# Fitting an antibody Fv to a cold-shock domain

Exposed aromatic rings sitting beside lysines and a glutamine posed a mixed chemical problem. A binder had to cover flat, greasy surfaces while offering partners to any polar groups it pulled out of water. The target was a cold-shock DNA-binding domain protein from Alphaproteobacteria.

Target sequence: MKLETNRMSQGTVKWFNTQKGYGFIDPDDSGNDVFVHITAVQNSGLNGLNEGQKVTYELEEQRNGKMAAVNLEVVE

Starting Fv: VH: EVQLVESGGGLVQPGGSLRLSCAASGFTFDDYDMNWVRQAPGKGLEWVSWIALVDGIAYYADSVKGRFTISRDNAKNSLSLQMNSLRDEDTAVYYCAREPSGTKYNTMDVWGQGTTVTVSS VL: DIQMTQSPSSVSASVGDRVTITCRASQGISNGLAWYQQKPGKAPKFLIYAASTLQSGVPSRFSGSGSGTDFTLTISSLQPEDFATYYCLQNYNYPYTFGGGTKVEIK

Backbone model:
């Protein structure tokens, strides 16, 4: 079997600014902060993110080689 | 070396239009929000406009809303300001400035040397 | 829109003096305030963000304080290169707004 189940990441919202339309997630595994765009948040069924929220997300590689969060879910 | 170079300033009559450009080099343009700031002769700084590092979000000072349009072309490392319906009070040196995206309250850290717009009848 | 009232509009001072400049916001802006220095014919130079955080390379004689509505820039011992005009900027909310500026002049 090969279930591609291990690409879900978890982190804590560092900050998110709805006026700027983006923010950053501090990943649970050490590493660089993860960019998140408001469109990805809205496509995930969320209106925004709050500092300190725990989230799960998938990493999507952008054309410039940078990773961005998509498919977000808030973890209670 | 990080550089921002503005161009497109000049003399224009009231009601006229100008398009300013800002060429960026020495850094990853896509990682920065961008601003226009102006300074009328002998006056203080006035923020004009801001555009997000990604498409679709821009803000304007009330004094220019509906007349000015900020845009960027990340493939060309360029920022633009389309200025329509120009007025005498738009006379100023116009600066472009980059704004880092990595921290919550970061601010404009690198500025160009400015381009002069003179609106005169 | 958030208005920034900066005072004084000018100050005459001698080398070695302590100089204090204030900005007051028309509503709470948390610590969303930056300070800039500008010399004649030059673009502004970034000094401080988040009310109190010095940019790398800015001399330690510069300090910022305050939160909410009342903010202060202090130059603890004025140097010859510090004669300039200083501006505060609120970047808490759009539109961003500058204070009116404070010109620091040689006494």
């Amino acid at each position: 079997m090969k279930l591609e189940t291990n690409r879900m990441s978890q982190g804590t919202v560092k900050w998110f600014n709805t006026q700027k339309g983006y923010g950053f997630i501090d990943p649970d595994d050490s590493g660089n902060d993860v960019f998140v765009h408001i469109t990805a948040v809205q496509n995930s069924g969320l209106n925004g993110l709050n500092e300190g929220q725990k989230v799960t997300y998938e990493l999507e590689e952008q054309r410039n080689g940078k990773m961005a969060a998509v498919n977000l879910e808030v973890v209670e | 070396e990080v550089q921002l170079v503005e161009s497109g300033g000049g003399l224009v009559q009231p009601g006229g239009s100008l398009r300013l450009s800002c060429a960026a080099s020495g850094f990853t343009f896509d990682d920065y929000d961008m601003n226009w700031v102006r300074q009328a002769p002998g006056k203080g700084l006035e923020w004009v406009s801001w555009i997000a590092l990604v498409d679709g979000i821009a803000y304007y000072a009330d004094s220019v809303k509906g007349r000015f349009t900020i845009s960027r072309d990340n493939a060309k490392n360029s920022l633009s300001l389309q200025m329509n319906s120009l007025r005498d009070e738009d006379t100023a040196v116009y600066y472009c400035a980059r704004e880092p995206s990595g921290t919550k309250y970061n601010t404009m850290d690198v500025w160009g040397q400015g381009t002069t717009v003179t609106v005169s009848s | 829109d958030i208005q920034m009232t900066q005072s004084p509009s000018s100050v005459s001072a001698s080398v070695g003096d302590r100089v204090t400049i204030t900005c007051r916001a028309s509503q709470g802006i948390s610590n969303g305030l930056a300070w800039y220095q500008q010399k004649p014919g030059k673009a502004p130079k970034f000094l401080i963000y988040a009310a109190s955080t010095l940019q790398s390379g800015v001399p330690s004689r510069f300090s910022g304080s305050g939160s909410g509505t009342d903010f202060t820039l202090t130059i603890s011992s004025l140097q010859p290169e510090d004669f300039a005009t200083y501006y505060c900027l609120q970047n808490y909310n759009y539109p961003y707004t500058f204070g009116g500026g404070t010109k620091v002049e040689i006494k």

All structures and binding outcomes here were computed, not measured. H: and L: mark the binder's heavy and light chains, and unprefixed residues belong to the target. Numbering runs sequentially along each chain rather than by an antibody scheme. Each variant was compared with the parent, the best design up to that point, which stayed in place unless I say otherwise.

## The heavy-chain surface facing K20, Y22 and F35

The first variant was H:D33S + H:L53F + H:D55Y. H:D33, in CDR-H1, formed a salt bridge with K20 and both hydrogen-bonded to and rested against Y22. In CDR-H2, H:L53 lay against Y22 and F35, while H:D55 had no consistent partner. Predicted binding was weaker. The phenylalanine kept both aromatic neighbours, but the serine only grazed Y22 and the tyrosine only brushed H37. Losing the aspartate's interactions probably outweighed new contacts from H:V54 to F35 and from the H:S101 backbone to Y22.

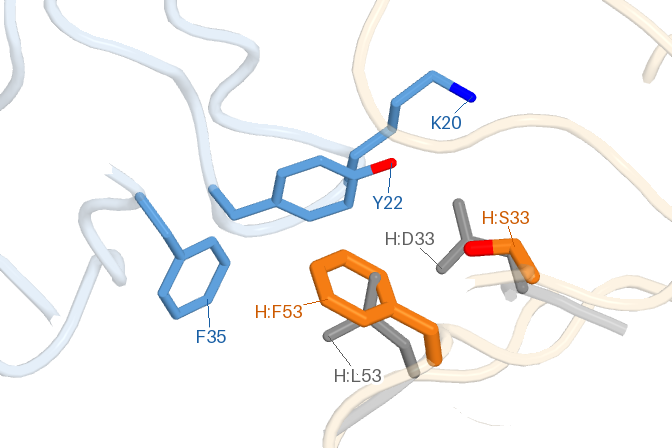
H:L53F and H:D33S beside K20, Y22 and F35, with old side chains gray, new ones orange and target residues blue. In every panel, a dashed line is a polar contact in that particular model; the discussion ignores those that don't recur across predictions.

H:D31Y + H:L53F + H:S101M changed the same leucine, a CDR-H1 aspartate paired with K66, and a CDR-H3 serine touching Y22. The combination was expected to reduce affinity. H:F53 again met Y22 and F35, the methionine reached Y22 and F24, and the tyrosine leaned on K66. The lost salt bridge may have been poorly compensated, though that change was not isolated.

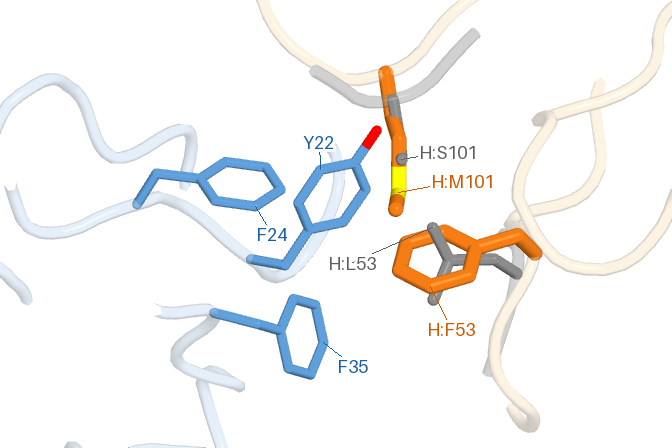
H:S101M and H:L53F with Y22, F24 and F35.

In H:W50D + H:A52Y + H:V54H, all the mutations fell in CDR-H2. The tryptophan had rested on K20, while the alanine skimmed K20 and the valine skimmed H37. Predicted binding was far weaker, and no reliable complex emerged. Removing a large ring while enlarging two small residues plausibly spoiled the fit.

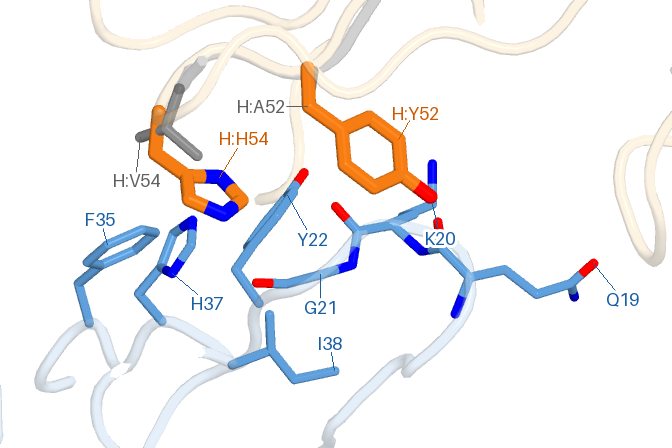
H:V54H and H:A52Y laid onto the parent's pose near K20, Y22, F35 and H37.

H:W50F + H:S101F put phenylalanines in place of the tryptophan on K20 and the serine on Y22. Expected affinity was about the same. H:F50 still covered K20, H:F101 touched Y22 and F24, and H:V54 settled against G21 and Y22. A smaller ring seemed adequate at H:50, at least in this pairing.

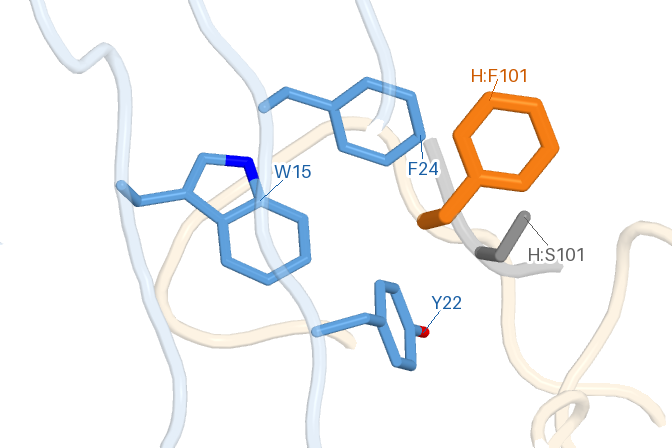
H:S101F with W15, Y22 and F24.

H:S101M alone replaced the serine beside Y22, and predicted binding hardly moved. The methionine added F24 as a neighbour, but reaching that ring from here apparently bought little.

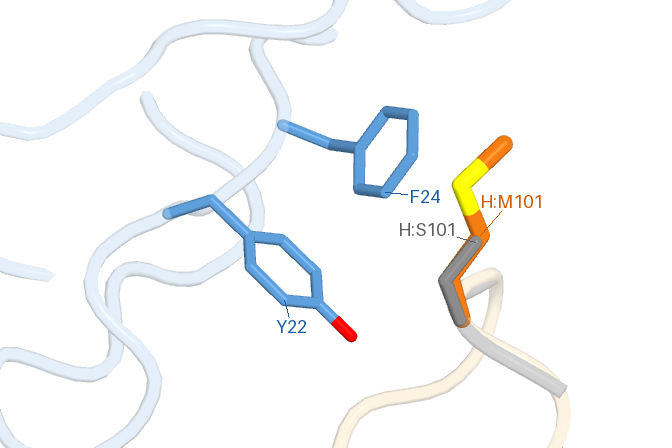
H:S101M next to Y22 and F24.

Next came H:A52N + H:L53F + H:K104R. The alanine had grazed K20, the leucine had covered Y22 and F35, and the CDR-H3 lysine had paired with E51. This variant was expected to enhance affinity and became the parent. H:N52 hydrogen-bonded to the K20 backbone, H:F53 kept both rings, and H:R104 lay against W15, a common arrangement for arginine. H:V54 also gained F35 and H:D55 bonded to H37, although H:D33 lost its salt bridge. A better-seated CDR-H2 was a plausible explanation, but no single mutation could be credited.

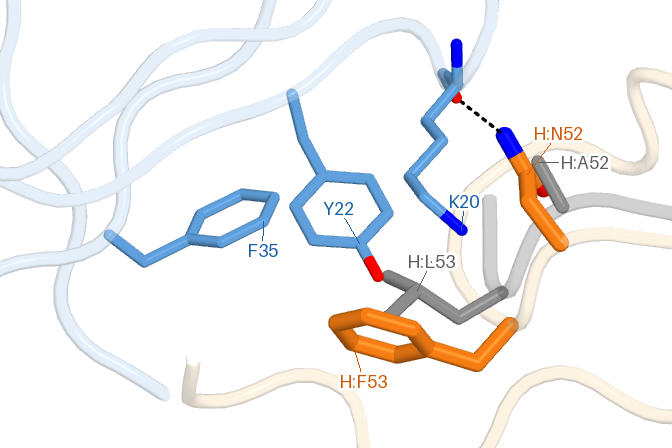
H:L53F and H:A52N with K20, Y22 and F35.

## The outskirts of CDR-H3 and CDR-L2

H:N106Y changed a CDR-H3 residue with no lasting target contact. Predicted binding stayed level. The tyrosine found no partner either, although the salt bridge between H:D33 and K20 reappeared.

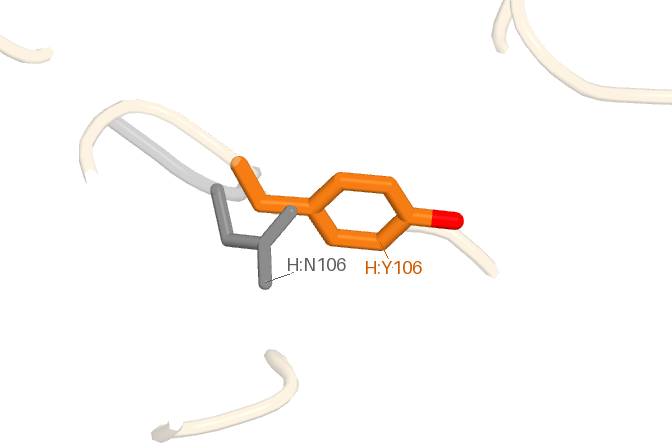
H:N106Y, with no target residue close enough to draw.

L:T53S trimmed a CDR-L2 threonine that also stood clear of the target. Expected affinity was essentially unchanged, presumably because the serine was just as uninvolved.

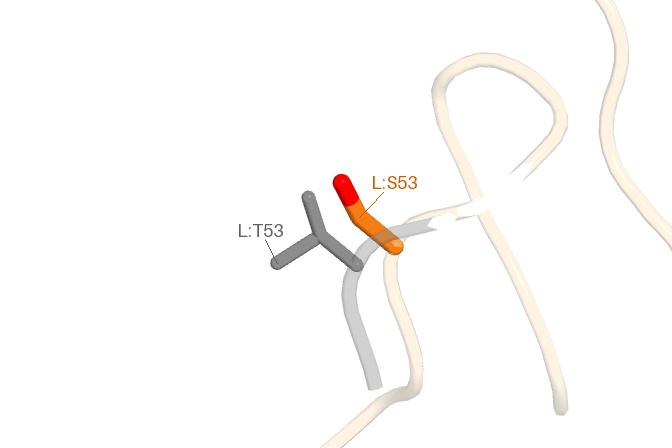
L:T53S, with no target residue within drawing range.

## The side chains around K20 and Y22

H:E99K reversed the charge of the CDR-H3 glutamate that paired with K20. It was expected to reduce affinity sharply, and the Fv could not be placed with confidence. Swapping a salt bridge for repulsion between lysines was the likely cause.

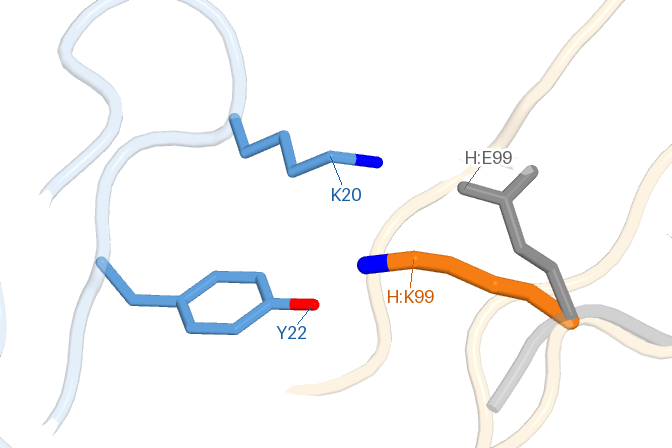
H:E99K laid onto the parent's pose beside K20 and Y22.

H:D33N + H:W50Q substituted amides for the aspartate holding Y22 and the tryptophan covering K20. Predicted binding weakened. The asparagine kept the hydrogen bond but lost the packing, and the glutamine scarcely reached K20. Fresh light-chain contacts with Q19 and K20 did not compensate. Either the missing charge or the missing ring could have been responsible.

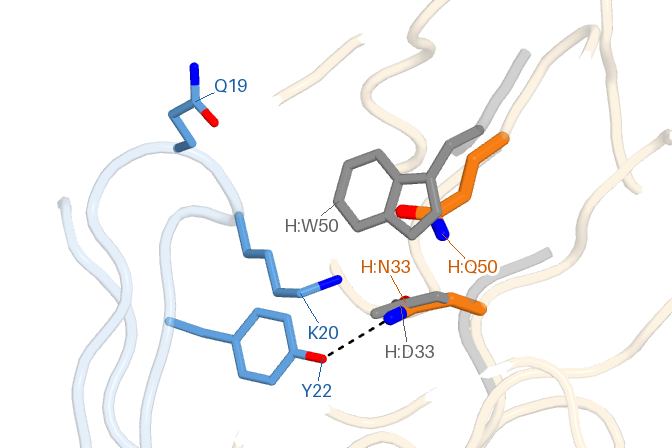
H:D33N and H:W50Q with Q19, K20 and Y22.

H:D33Y + H:N52D altered the residues hydrogen-bonded to Y22 and to the K20 backbone, respectively. Much weaker predicted binding followed, with no dependable geometry to inspect. Tyrosine may have been too bulky, and an aspartate side chain normally cannot donate a hydrogen bond as asparagine can.

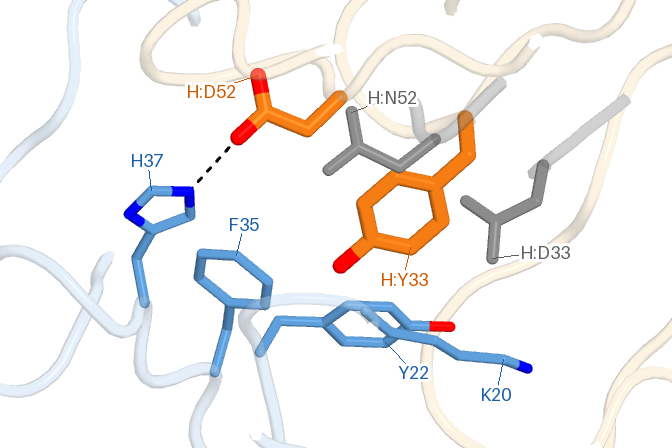
H:D33Y and H:N52D near K20, Y22, F35 and H37.

H:D33L changed only the aspartate on Y22. Expected affinity fell steeply, and the binding mode became uncertain. Leucine is not much larger but cannot hydrogen-bond through its side chain, which suggested that this position needed polarity and perhaps negative charge near K20.

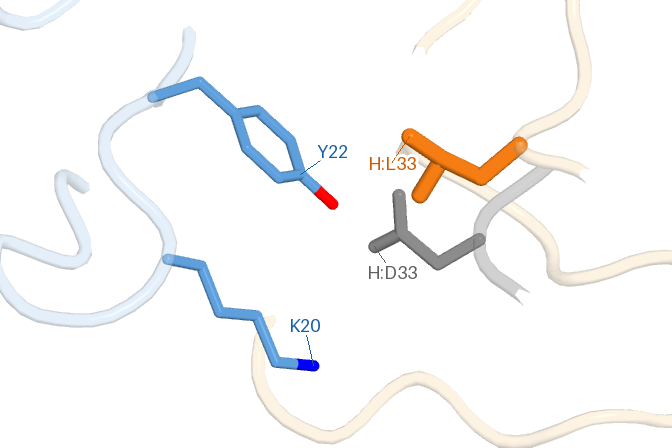
H:D33L beside K20 and Y22.

## The K66, Q19 and W15 edges

H:D31W + H:I57L replaced the aspartate paired with K66 and a CDR-H2 isoleucine that skimmed Q19, K20 and G21. Predicted binding was stronger, and both mutations were carried forward. The tryptophan spread over F24, F35 and K66, while the leucine's contacts remained light. H:F53 also reached K66, and the L:Y92 backbone bonded to Q19. Broad aromatic coverage may have repaid the lost salt bridge, whereas the earlier tyrosine at H:31 had reached only K66. Neither substitution was tested alone, however.

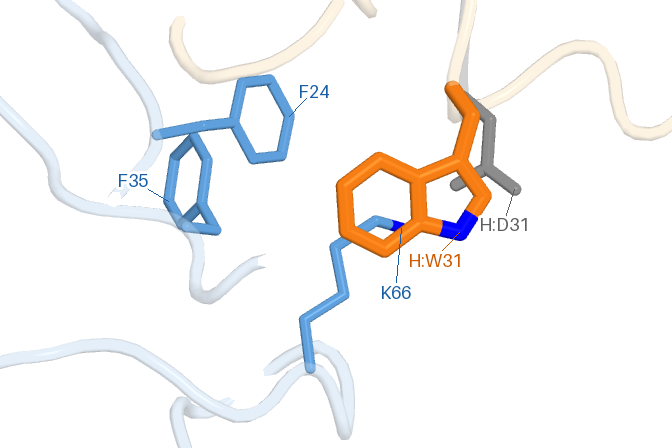
H:D31W with F24, F35 and K66.

L:Y94L changed a CDR-L3 tyrosine that, in this parent, lay on Q19 and hydrogen-bonded to K20. The mutation was expected to enhance affinity, so it joined the parent. Leucine stayed against Q19 and bonded to it through its backbone. L:N93 traded its Q19 hydrogen bond for packing, and L:Y92 lost its own bond. The smaller residue perhaps let the loop fit Q19 better, though the contacts alone did not explain the gain.

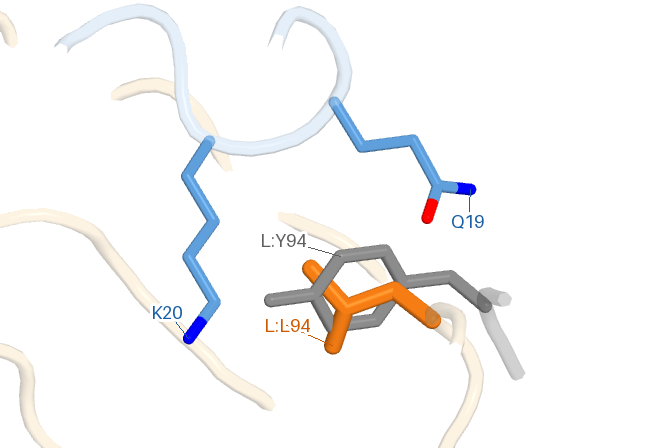
L:Y94L beside Q19 and K20.

H:R104H replaced an arginine that by then both rested on W15 and paired with E51. Predicted binding was comparable, and arginine stayed. Histidine kept W15 and hydrogen-bonded to N17, possibly offsetting the lost salt bridge.

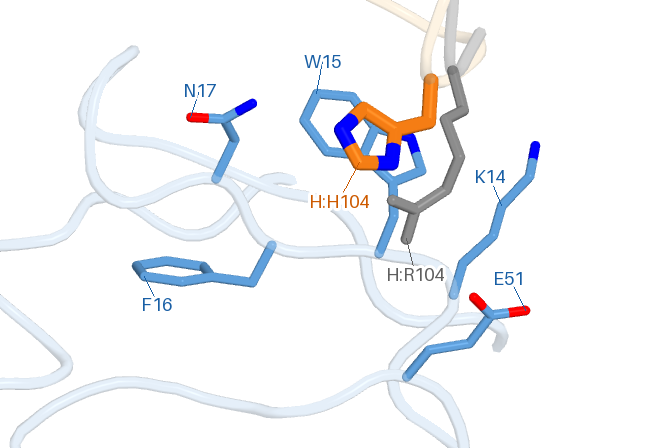
H:R104H with W15, N17 and E51.

H:V54L + H:Y59L + L:N93D touched separate patches. The valine had nestled against Y22, F35 and H37, the CDR-H2 tyrosine had covered Q19 and bonded to its backbone, and the asparagine had rested on Q19. A large drop in affinity was predicted. H:L54 lost Y22, H:L59 only brushed Q19, and L:L94 no longer packed against Q19, although L:D93 did. A loosened grip on that glutamine probably contributed.

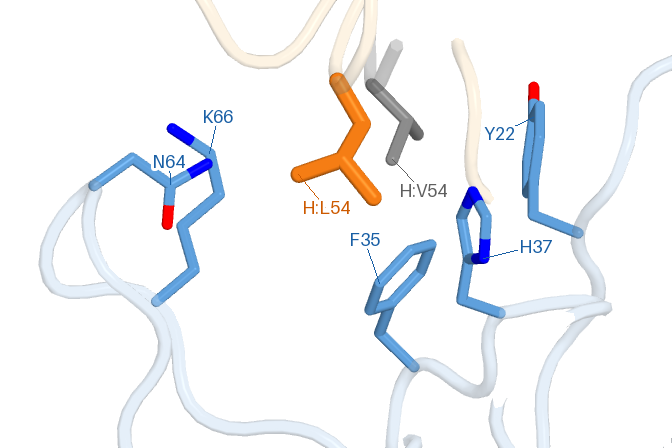
H:V54L near Y22, F35, H37 and K66.

## The interface as a whole

The best design carried H:D31W + H:A52N + H:L53F + H:I57L + H:K104R + L:Y94L. Its predicted binding was far stronger than that of the starting Fv, and its interface was modelled with confidence. In that complex, H:W31 covered F35 and K66, while neighbouring H:D30 supplied a salt bridge to K66.

Final Fv: VH: EVQLVESGGGLVQPGGSLRLSCAASGFTFDWYDMNWVRQAPGKGLEWVSWINFVDGLAYYADSVKGRFTISRDNAKNSLSLQMNSLRDEDTAVYYCAREPSGTRYNTMDVWGQGTTVTVSS VL: DIQMTQSPSSVSASVGDRVTITCRASQGISNGLAWYQQKPGKAPKFLIYAASTLQSGVPSRFSGSGSGTDFTLTISSLQPEDFATYYCLQNYNLPYTFGGGTKVEIK

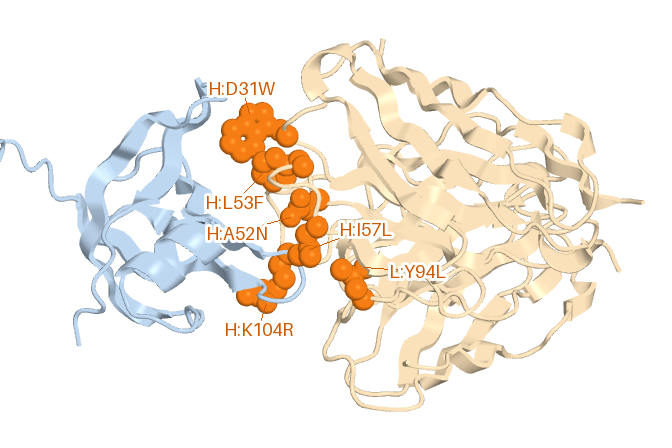
The whole final complex, with the target pale blue, the binder pale orange and side chains that differ from the start as orange spheres.

The predictions favored a polar centre around K20 and Y22, with glutamate at H:99, aspartate at H:33 and a hydrogen bond from L:Y96. They also favored enclosing Q19 between leucine at L:94 and, less certainly, tyrosine at H:59. Combined mutations pointed to an aromatic ring at H:50, asparagine at H:52 for the K20 backbone, and H:W31, H:F53 and a compact H:V54 over the aromatic face. Either arginine or histidine at H:104 suited W15.

Extra bulk at H:101 and changes outside the contact area brought no predicted gain. The clearest things to avoid were positive charge at H:99 and a hydrophobic residue at H:33, followed by combinations that stripped the ring from H:50 or H:59.